Substitutions in a nanobody against glutaredoxin-dependent peroxiredoxin

Target, glutaredoxin-dependent peroxiredoxin: MAPIGVEEIIPDGTLSYFDKDGKLQNVSIYALAEKKKVVLFGVPGAFTPTCSLKHVPGYIEKAPELKAKGVDKILCLTVNDPFVVREWAKTYPEDSAVMFLADGSATYTKSLGLELDLTERGMGIRSKRFALLLDDLVVKAANIEEGGDFKVSSADDILAVLP

Starting nanobody, numbered sequentially along the chain: QVQLQESGGGLVQAGGSLRLSCAASGRSFSDYLFGWFRQAPGKEREFVAAVLWSRGHAYYADSVKGRFTISRDNAKNTVFLQMNSLKPEDTAVYYCAGNIGRYSLSKAEGYDYWGKGTQVTVSS

The two are predicted to dock like this:
Amino acid sequence: MAPIGVEEIIPDGTLSYFDKDGKLQNVSIYALAEKKKVVLFGVPGAFTPTCSLKHVPGYIEKAPELKAKGVDKILCLTVNDPFVVREWAKTYPEDSAVMFLADGSATYTKSLGLELDLTERGMGIRSKRFALLLDDLVVKAANIEEGGDFKVSSADDILAVLP
Amino acid sequence: QVQLQESGGGLVQAGGSLRLSCAASGRSFSDYLFGWFRQAPGKEREFVAAVLWSRGHAYYADSVKGRFTISRDNAKNTVFLQMNSLKPEDTAVYYCAGNIGRYSLSKAEGYDYWGKGTQVTVSS
């Protein structure tokens, strides 16, 4: 499936996370993002170096600027189960602006056309590194990395396309 | 197979109103995006409005925002376009269109199903 592009409506899908009470929740991407301006960014894997040390921290640091420009939510997607994602999220401040979402079967990632086959690296099917700017589910920017790069999908890259 | 049939077009004075209907026949539409496009003589078909059936979300071209309202009625399998404060530049054939699966909002080539169109003429 082709990668999702500008002026498409994202598909719905169910993602998972553990809430503050430690309870596993399933949530619709439409419920999270409808009628809102949302950054949805994705990383190839929890605990991996670039994802953990650069991509996520960049969005946490720039969250006030994103919110000042009207971003209501900042969502991080990764192809990991929710148990892995929970432990990874704990490595960041508890009240950080980023909501961490698990796509453990890669079903939603594949519906976006953003799957990355890392089977030869022993990681299976993962997501590409990307950042989407959404306005009421409509893709306004689609910054998708090639290979293992981190060149176009940072918080600063999203800030640059916000008015 | 989904079939779409528009109605409600006609002649109206500038500043007037019209309501277009698009009757959809076929199966369940829960996964559909429905849109209205229009085409004036000598111009390309342009996006007017769309509604996401499952949630009732509406999207509008800038040129009609605030004047047109798209809606749907689950019970009647019908999409409506309420057109207020009509201008001569709104004169066109209006087409109902449907799209399922991965949704292209504003590009006509992304819509799989089309009605035959209904003429709207706005006189000055």

All structures and effects described here were computed, and none was measured by experiment.

1. The first mutant carried p.Leu105Met in the nanobody's CDR3. Leu105 had packed against target Ile9 and Val138 and formed a backbone hydrogen bond with target Glu7. The interface was predicted to become weaker, so the starting design remained the baseline. Methionine kept the same contacts, leaving the loss unexplained, although its flexible chain may have suited this hydrophobic patch less well than branched leucine.

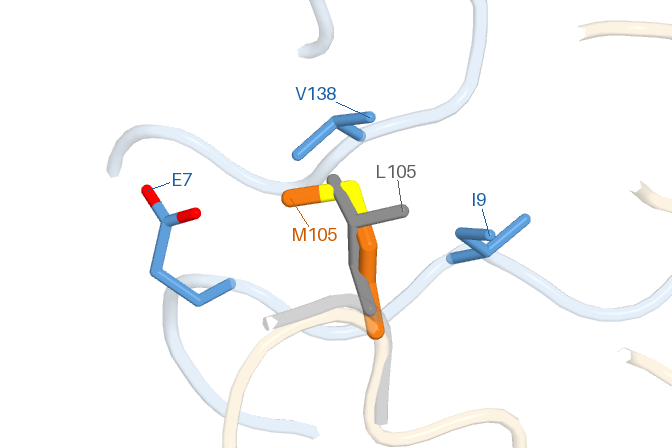
Substitution p.Leu105Met beside target Glu7, Ile9 and Val138, with the old side chain gray, the new one orange and target residues blue. Only one of the repeated predictions is pictured each time, with dashes for its possible hydrogen bonds; the text follows the consensus of the predictions, so the two can differ.

2. Substitution p.Ser104Thr altered a CDR3 serine that only grazed target Glu7. It was classed as affinity-reducing in the prediction and was dropped. Threonine brushed target Glu7 and Glu8, contacts too slight to account for the result.

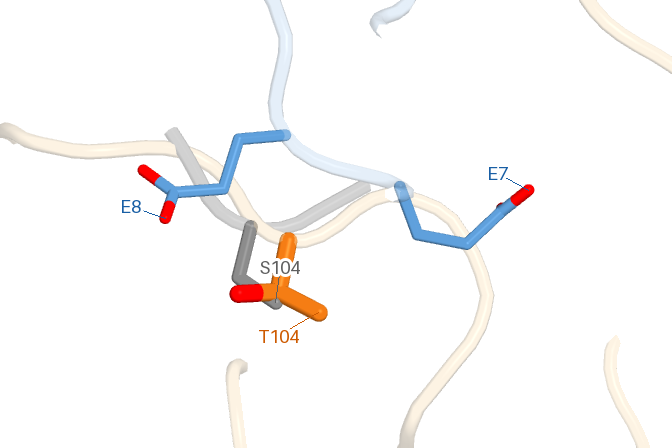
Substitution p.Ser104Thr with target Glu7 and Glu8.

3. This mutant combined p.Tyr103Ser and p.Leu105Pro in CDR3. Tyr103 had lain against target Ile9 and hydrogen-bonded to it backbone to backbone, while Leu105 held target Glu7, Ile9 and Val138. The mutant was predicted to be a poorer binder than the baseline and was discarded. Ser103 kept the backbone bond but lost the packing. Pro105, which has no amide hydrogen to donate, lost the Glu7 bond and also the Val138 contact. New contacts from binder Arg102 and Ser104 apparently did not compensate, and the two substitutions' effects could not be separated.

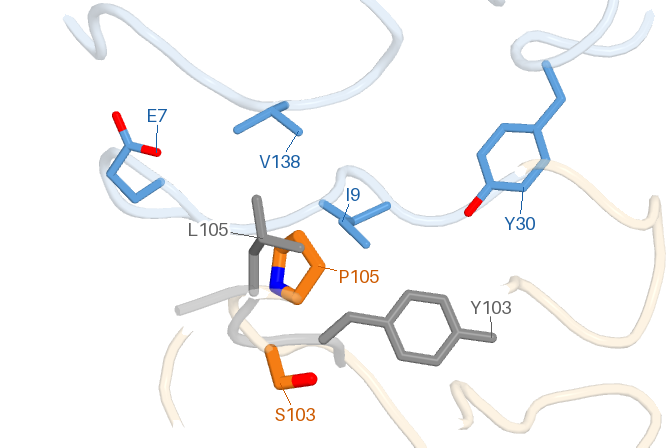
Substitutions p.Tyr103Ser and p.Leu105Pro with target Glu7, Ile9, Tyr30 and Val138.

4. Substitutions p.Ala58Arg in CDR2 and p.Ser106Tyr in CDR3 were made together. Ala58 had no consistent contact with the target, and Ser106 barely reached target Glu7. The modelled interface became much weaker, and neither was kept. The complex could not be placed reliably. Added bulk at either position might have been responsible.

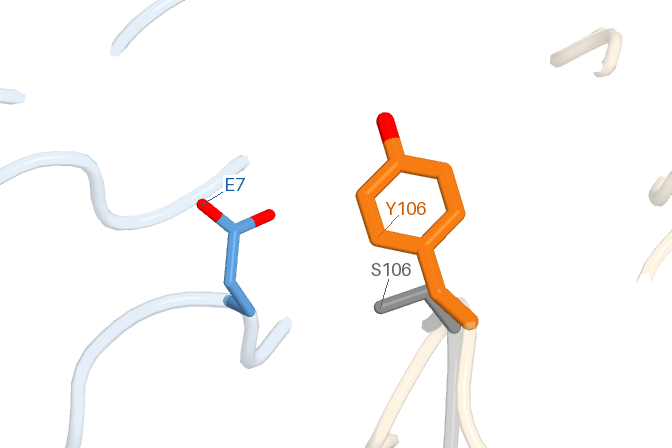
Substitution p.Ser106Tyr with target Glu7.

5. Substitution p.Arg102Asn replaced a CDR3 arginine that packed against target Met1 and Ile4, hydrogen-bonded to the backbone of target Ala2 and Pro3, and formed a salt bridge with target Glu8. It was predicted to be strongly affinity-reducing and was rejected. No dependable binding geometry emerged. Short, neutral asparagine probably could not replace arginine's reach and charge at the target's N-terminus.

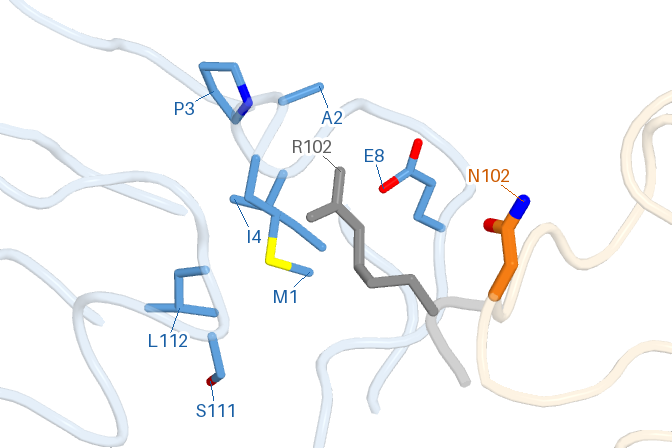
Substitution p.Arg102Asn with target Met1, Ala2, Pro3, Ile4, Glu8, Ser111 and Leu112.

6. Substitution p.Tyr103Phe removed the hydroxyl from the CDR3 ring resting on target Ile9. Predicted binding was about the same as for the baseline, which was retained. Phenylalanine preserved both the packing and the backbone bond with Ile9, suggesting that the hydroxyl contributed little.

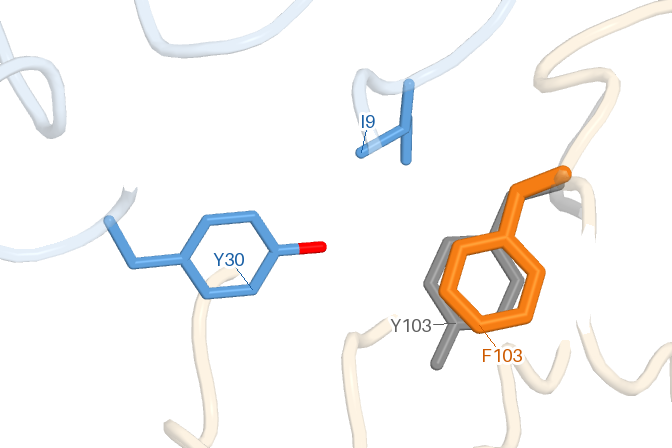
Substitution p.Tyr103Phe with target Ile9 and Tyr30.

7. This mutant paired p.Ser30Asp in CDR1 with p.Tyr103Trp in CDR3. Binder Ser30 had made no lasting target contact, whereas Tyr103 engaged target Ile9 through ring and backbone. The interface was predicted to become stronger, and both substitutions entered the baseline. Asp30 likewise made no steady contact, and Trp103 kept the Ile9 interactions. Binder Ser106 gained a hydrogen bond to target Glu7, while binder Leu52 lost its packing on target Tyr30 and binder Arg102 its packing on target Met1. The broader indole may have covered Ile9 better, but neither substitution was tested alone.

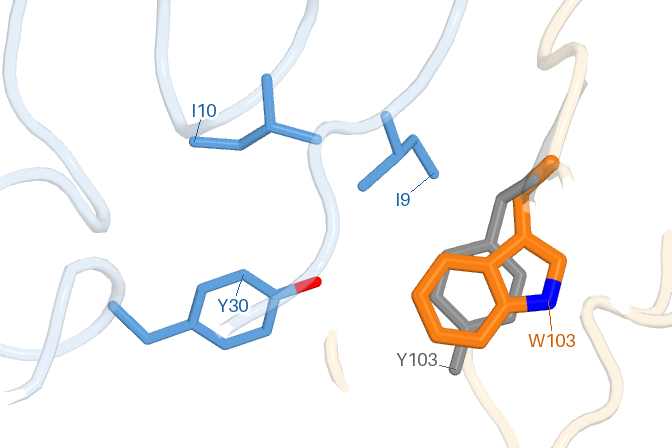
Substitution p.Tyr103Trp with target Ile9, Ile10 and Tyr30.

8. Substitution p.Lys107Arg changed a CDR3 lysine in marginal contact with target Val6. The prediction rated it roughly affinity-neutral, and it was not adopted. Arginine made no persistent target contact, consistent with a peripheral position where either basic residue would serve.

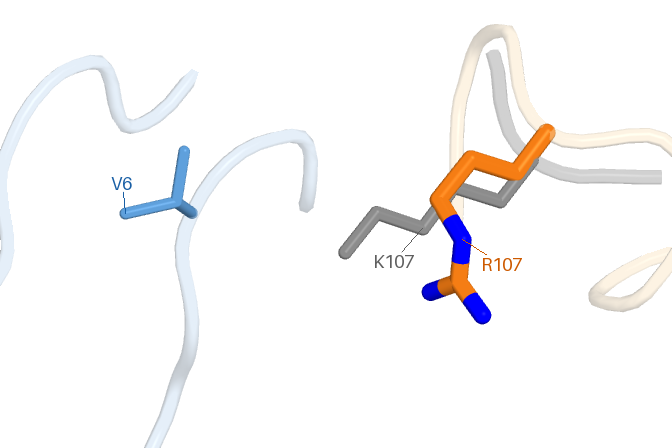
Substitution p.Lys107Arg with target Val6.

9. Substitution p.Arg55Ile lay in CDR2, where the baseline's arginine packed against target Tyr30 and formed a salt bridge with target Glu34. The mutant was predicted to be a better binder and became the baseline. Isoleucine gave up the salt bridge but stayed against Tyr30. Binder Leu52 regained that ring, although it and Leu105 lost their packing on target Ile9. A compact hydrophobic side chain plausibly suited Tyr30 better, and an exposed salt bridge often contributes little because it competes with water.

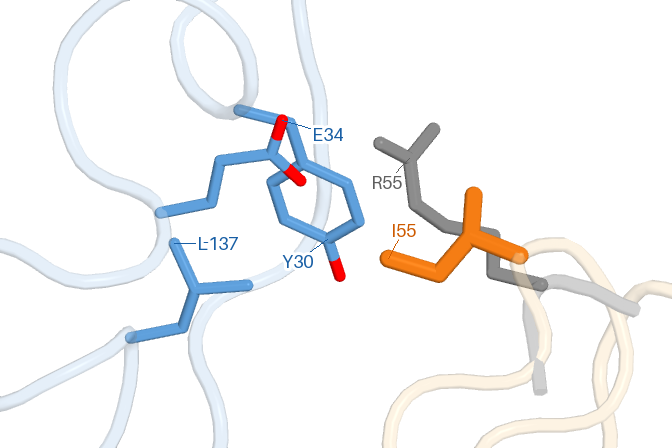
Substitution p.Arg55Ile with target Tyr30, Glu34 and Leu137.

10. Substitution p.Ser104Thr was revisited on this baseline, in which the serine lightly touched target Glu7 and Glu8. The computed interface again became weaker, and serine stayed. Threonine made the same faint contacts. Its loss in both backgrounds hinted that β-branching was unwelcome between binder residues 103 and 105, whose backbones both bonded to the target.

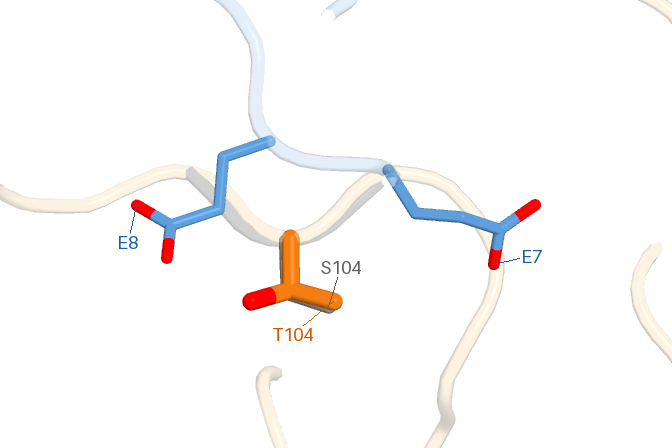
Substitution p.Ser104Thr with target Glu7 and Glu8.

11. Substitution p.Leu105Tyr replaced the CDR3 leucine, which at this stage packed against target Val138 and kept its backbone bond with target Glu7. It was predicted to be strongly affinity-reducing and was set aside. Tyrosine packed against target Ile9 and Val138, and binder Leu52 regained Ile9, but the Glu7 bond disappeared. The large ring probably displaced the backbone. Together with the methionine and proline mutants, this suggested a site fitted to leucine's shape.

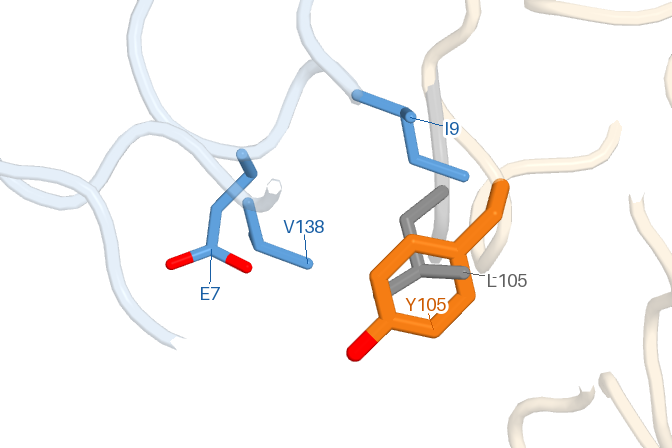
Substitution p.Leu105Tyr with target Glu7, Ile9 and Val138.

12. Substitution p.Leu52Ile shifted the branch point of a CDR2 side chain lying against target Tyr30. The mutant was expected to bind better than the baseline and replaced it. Isoleucine packed against both Ile9 and Tyr30 of the target. Binder His57 also gained a hydrogen bond to target Glu34, Arg102 recovered target Met1, and Leu105 recovered target Ile9. Since side-chain volume was unchanged, a better fit in shape seemed the likely cause.

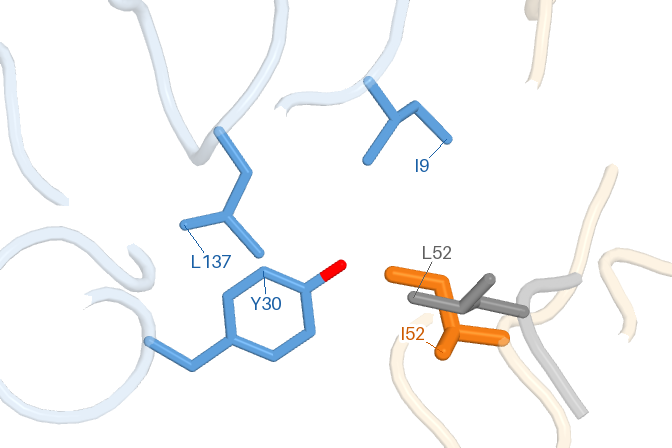
Substitution p.Leu52Ile with target Ile9, Tyr30 and Leu137.

13. Substitution p.Arg102Tyr put an aromatic ring in place of the CDR3 arginine that engaged target Met1 through Ile4 and paired with target Glu8. The interface was predicted to become far weaker, and the baseline stood. As with asparagine, no trustworthy model of the complex was obtained. Size alone apparently could not stand in for the charged, hydrogen-donating guanidinium group.

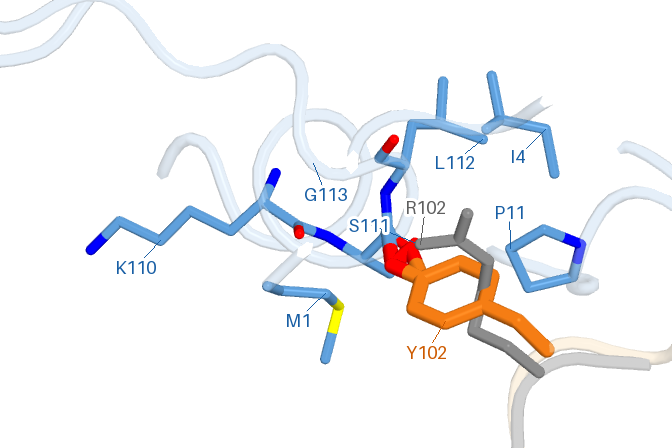
Substitution p.Arg102Tyr with target Met1, Ile4, Pro11, Lys110, Ser111, Leu112 and Gly113.

14. Substitution p.Leu33Tyr enlarged a CDR1 residue packed against target Ile9. It was classed as strongly affinity-reducing in the prediction and was not carried forward. Tyrosine exchanged that packing for a hydrogen bond to target Tyr30. Binder Arg102 gained contacts with target Pro11 and Leu112, but His57 lost target Glu34 and Leu105 lost target Val138. Such widespread changes suggested that the ring had pushed the nanobody out of register.

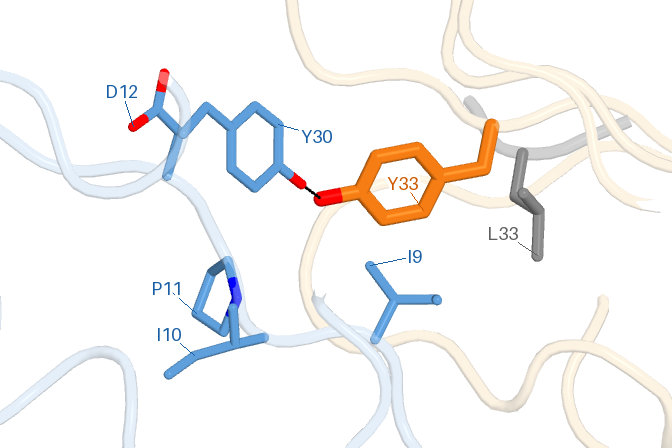
Substitution p.Leu33Tyr with target Ile9, Ile10, Pro11, Asp12 and Tyr30.

15. This mutant combined p.His57Trp in CDR2 with p.Arg102Thr in CDR3. His57 had hydrogen-bonded to target Glu34 and Asp136 and packed against both and Lys35, while Arg102 held the target's N-terminus and Glu8. The mutant was predicted to be a much poorer binder and was rejected. Its position on the target could not be modelled with confidence. Given the other mutants at position 102, losing arginine may have sufficed, so the effect of Trp57 remained unknown.

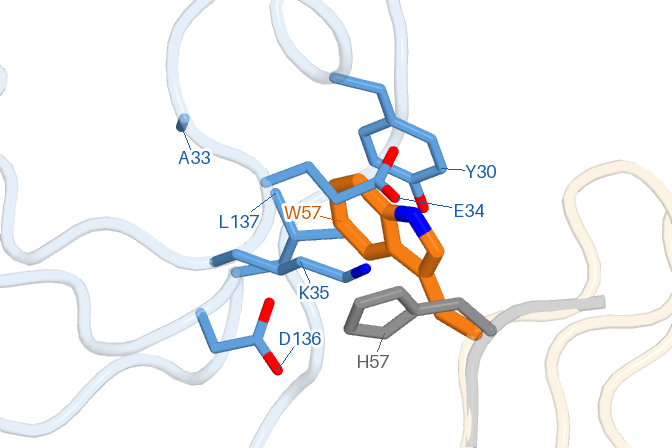
Substitution p.His57Trp laid onto the earlier design's pose, with target Tyr30, Ala33, Glu34, Lys35, Asp136 and Leu137.

The best design was mutant 12, carrying p.Ser30Asp, p.Leu52Ile, p.Arg55Ile and p.Tyr103Trp. Its interface was modelled with confidence, and it was predicted to bind far better than the starting nanobody.

Final sequence: QVQLQESGGGLVQAGGSLRLSCAASGRSFDDYLFGWFRQAPGKEREFVAAVIWSIGHAYYADSVKGRFTISRDNAKNTVFLQMNSLKPEDTAVYYCAGNIGRWSLSKAEGYDYWGKGTQVTVSS

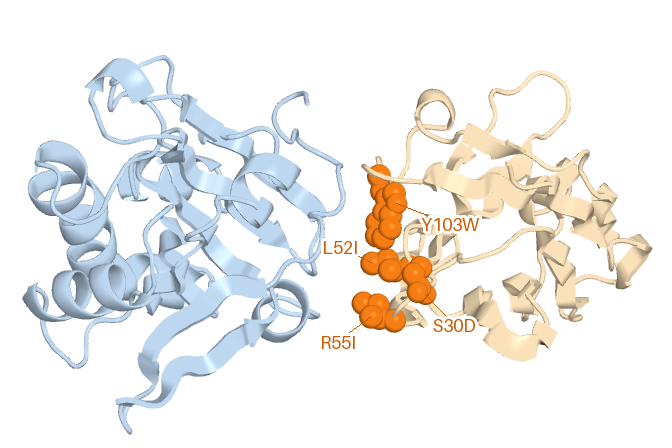
The whole final complex, with the target pale blue, the nanobody pale orange and side chains that differ from the start as orange spheres.

The predictions favored a close hydrophobic fit around target Ile9, Tyr30 and Val138. On the binder, this meant leucine at 33 and 105, isoleucine at 52 and 55, and an aromatic ring at 103, where tryptophan succeeded in company with Asp30. Binder residues 103 and 105 also supplied backbone hydrogen bonds to target Ile9 and Glu7.

Among the polar contacts, the predictions favored keeping binder Arg102 against the target's N-terminus and Glu8. The best design also used His57 at target Glu34 and Asp136, Tyr59 at target Ile9, Asp136 and Val138, and Ser106 at target Glu7, although none of these three binder residues was varied alone. They disfavored tyrosine at binder position 33, threonine at 104, the pairing of Arg58 with Tyr106, and every mutant that replaced Arg102 or Leu105.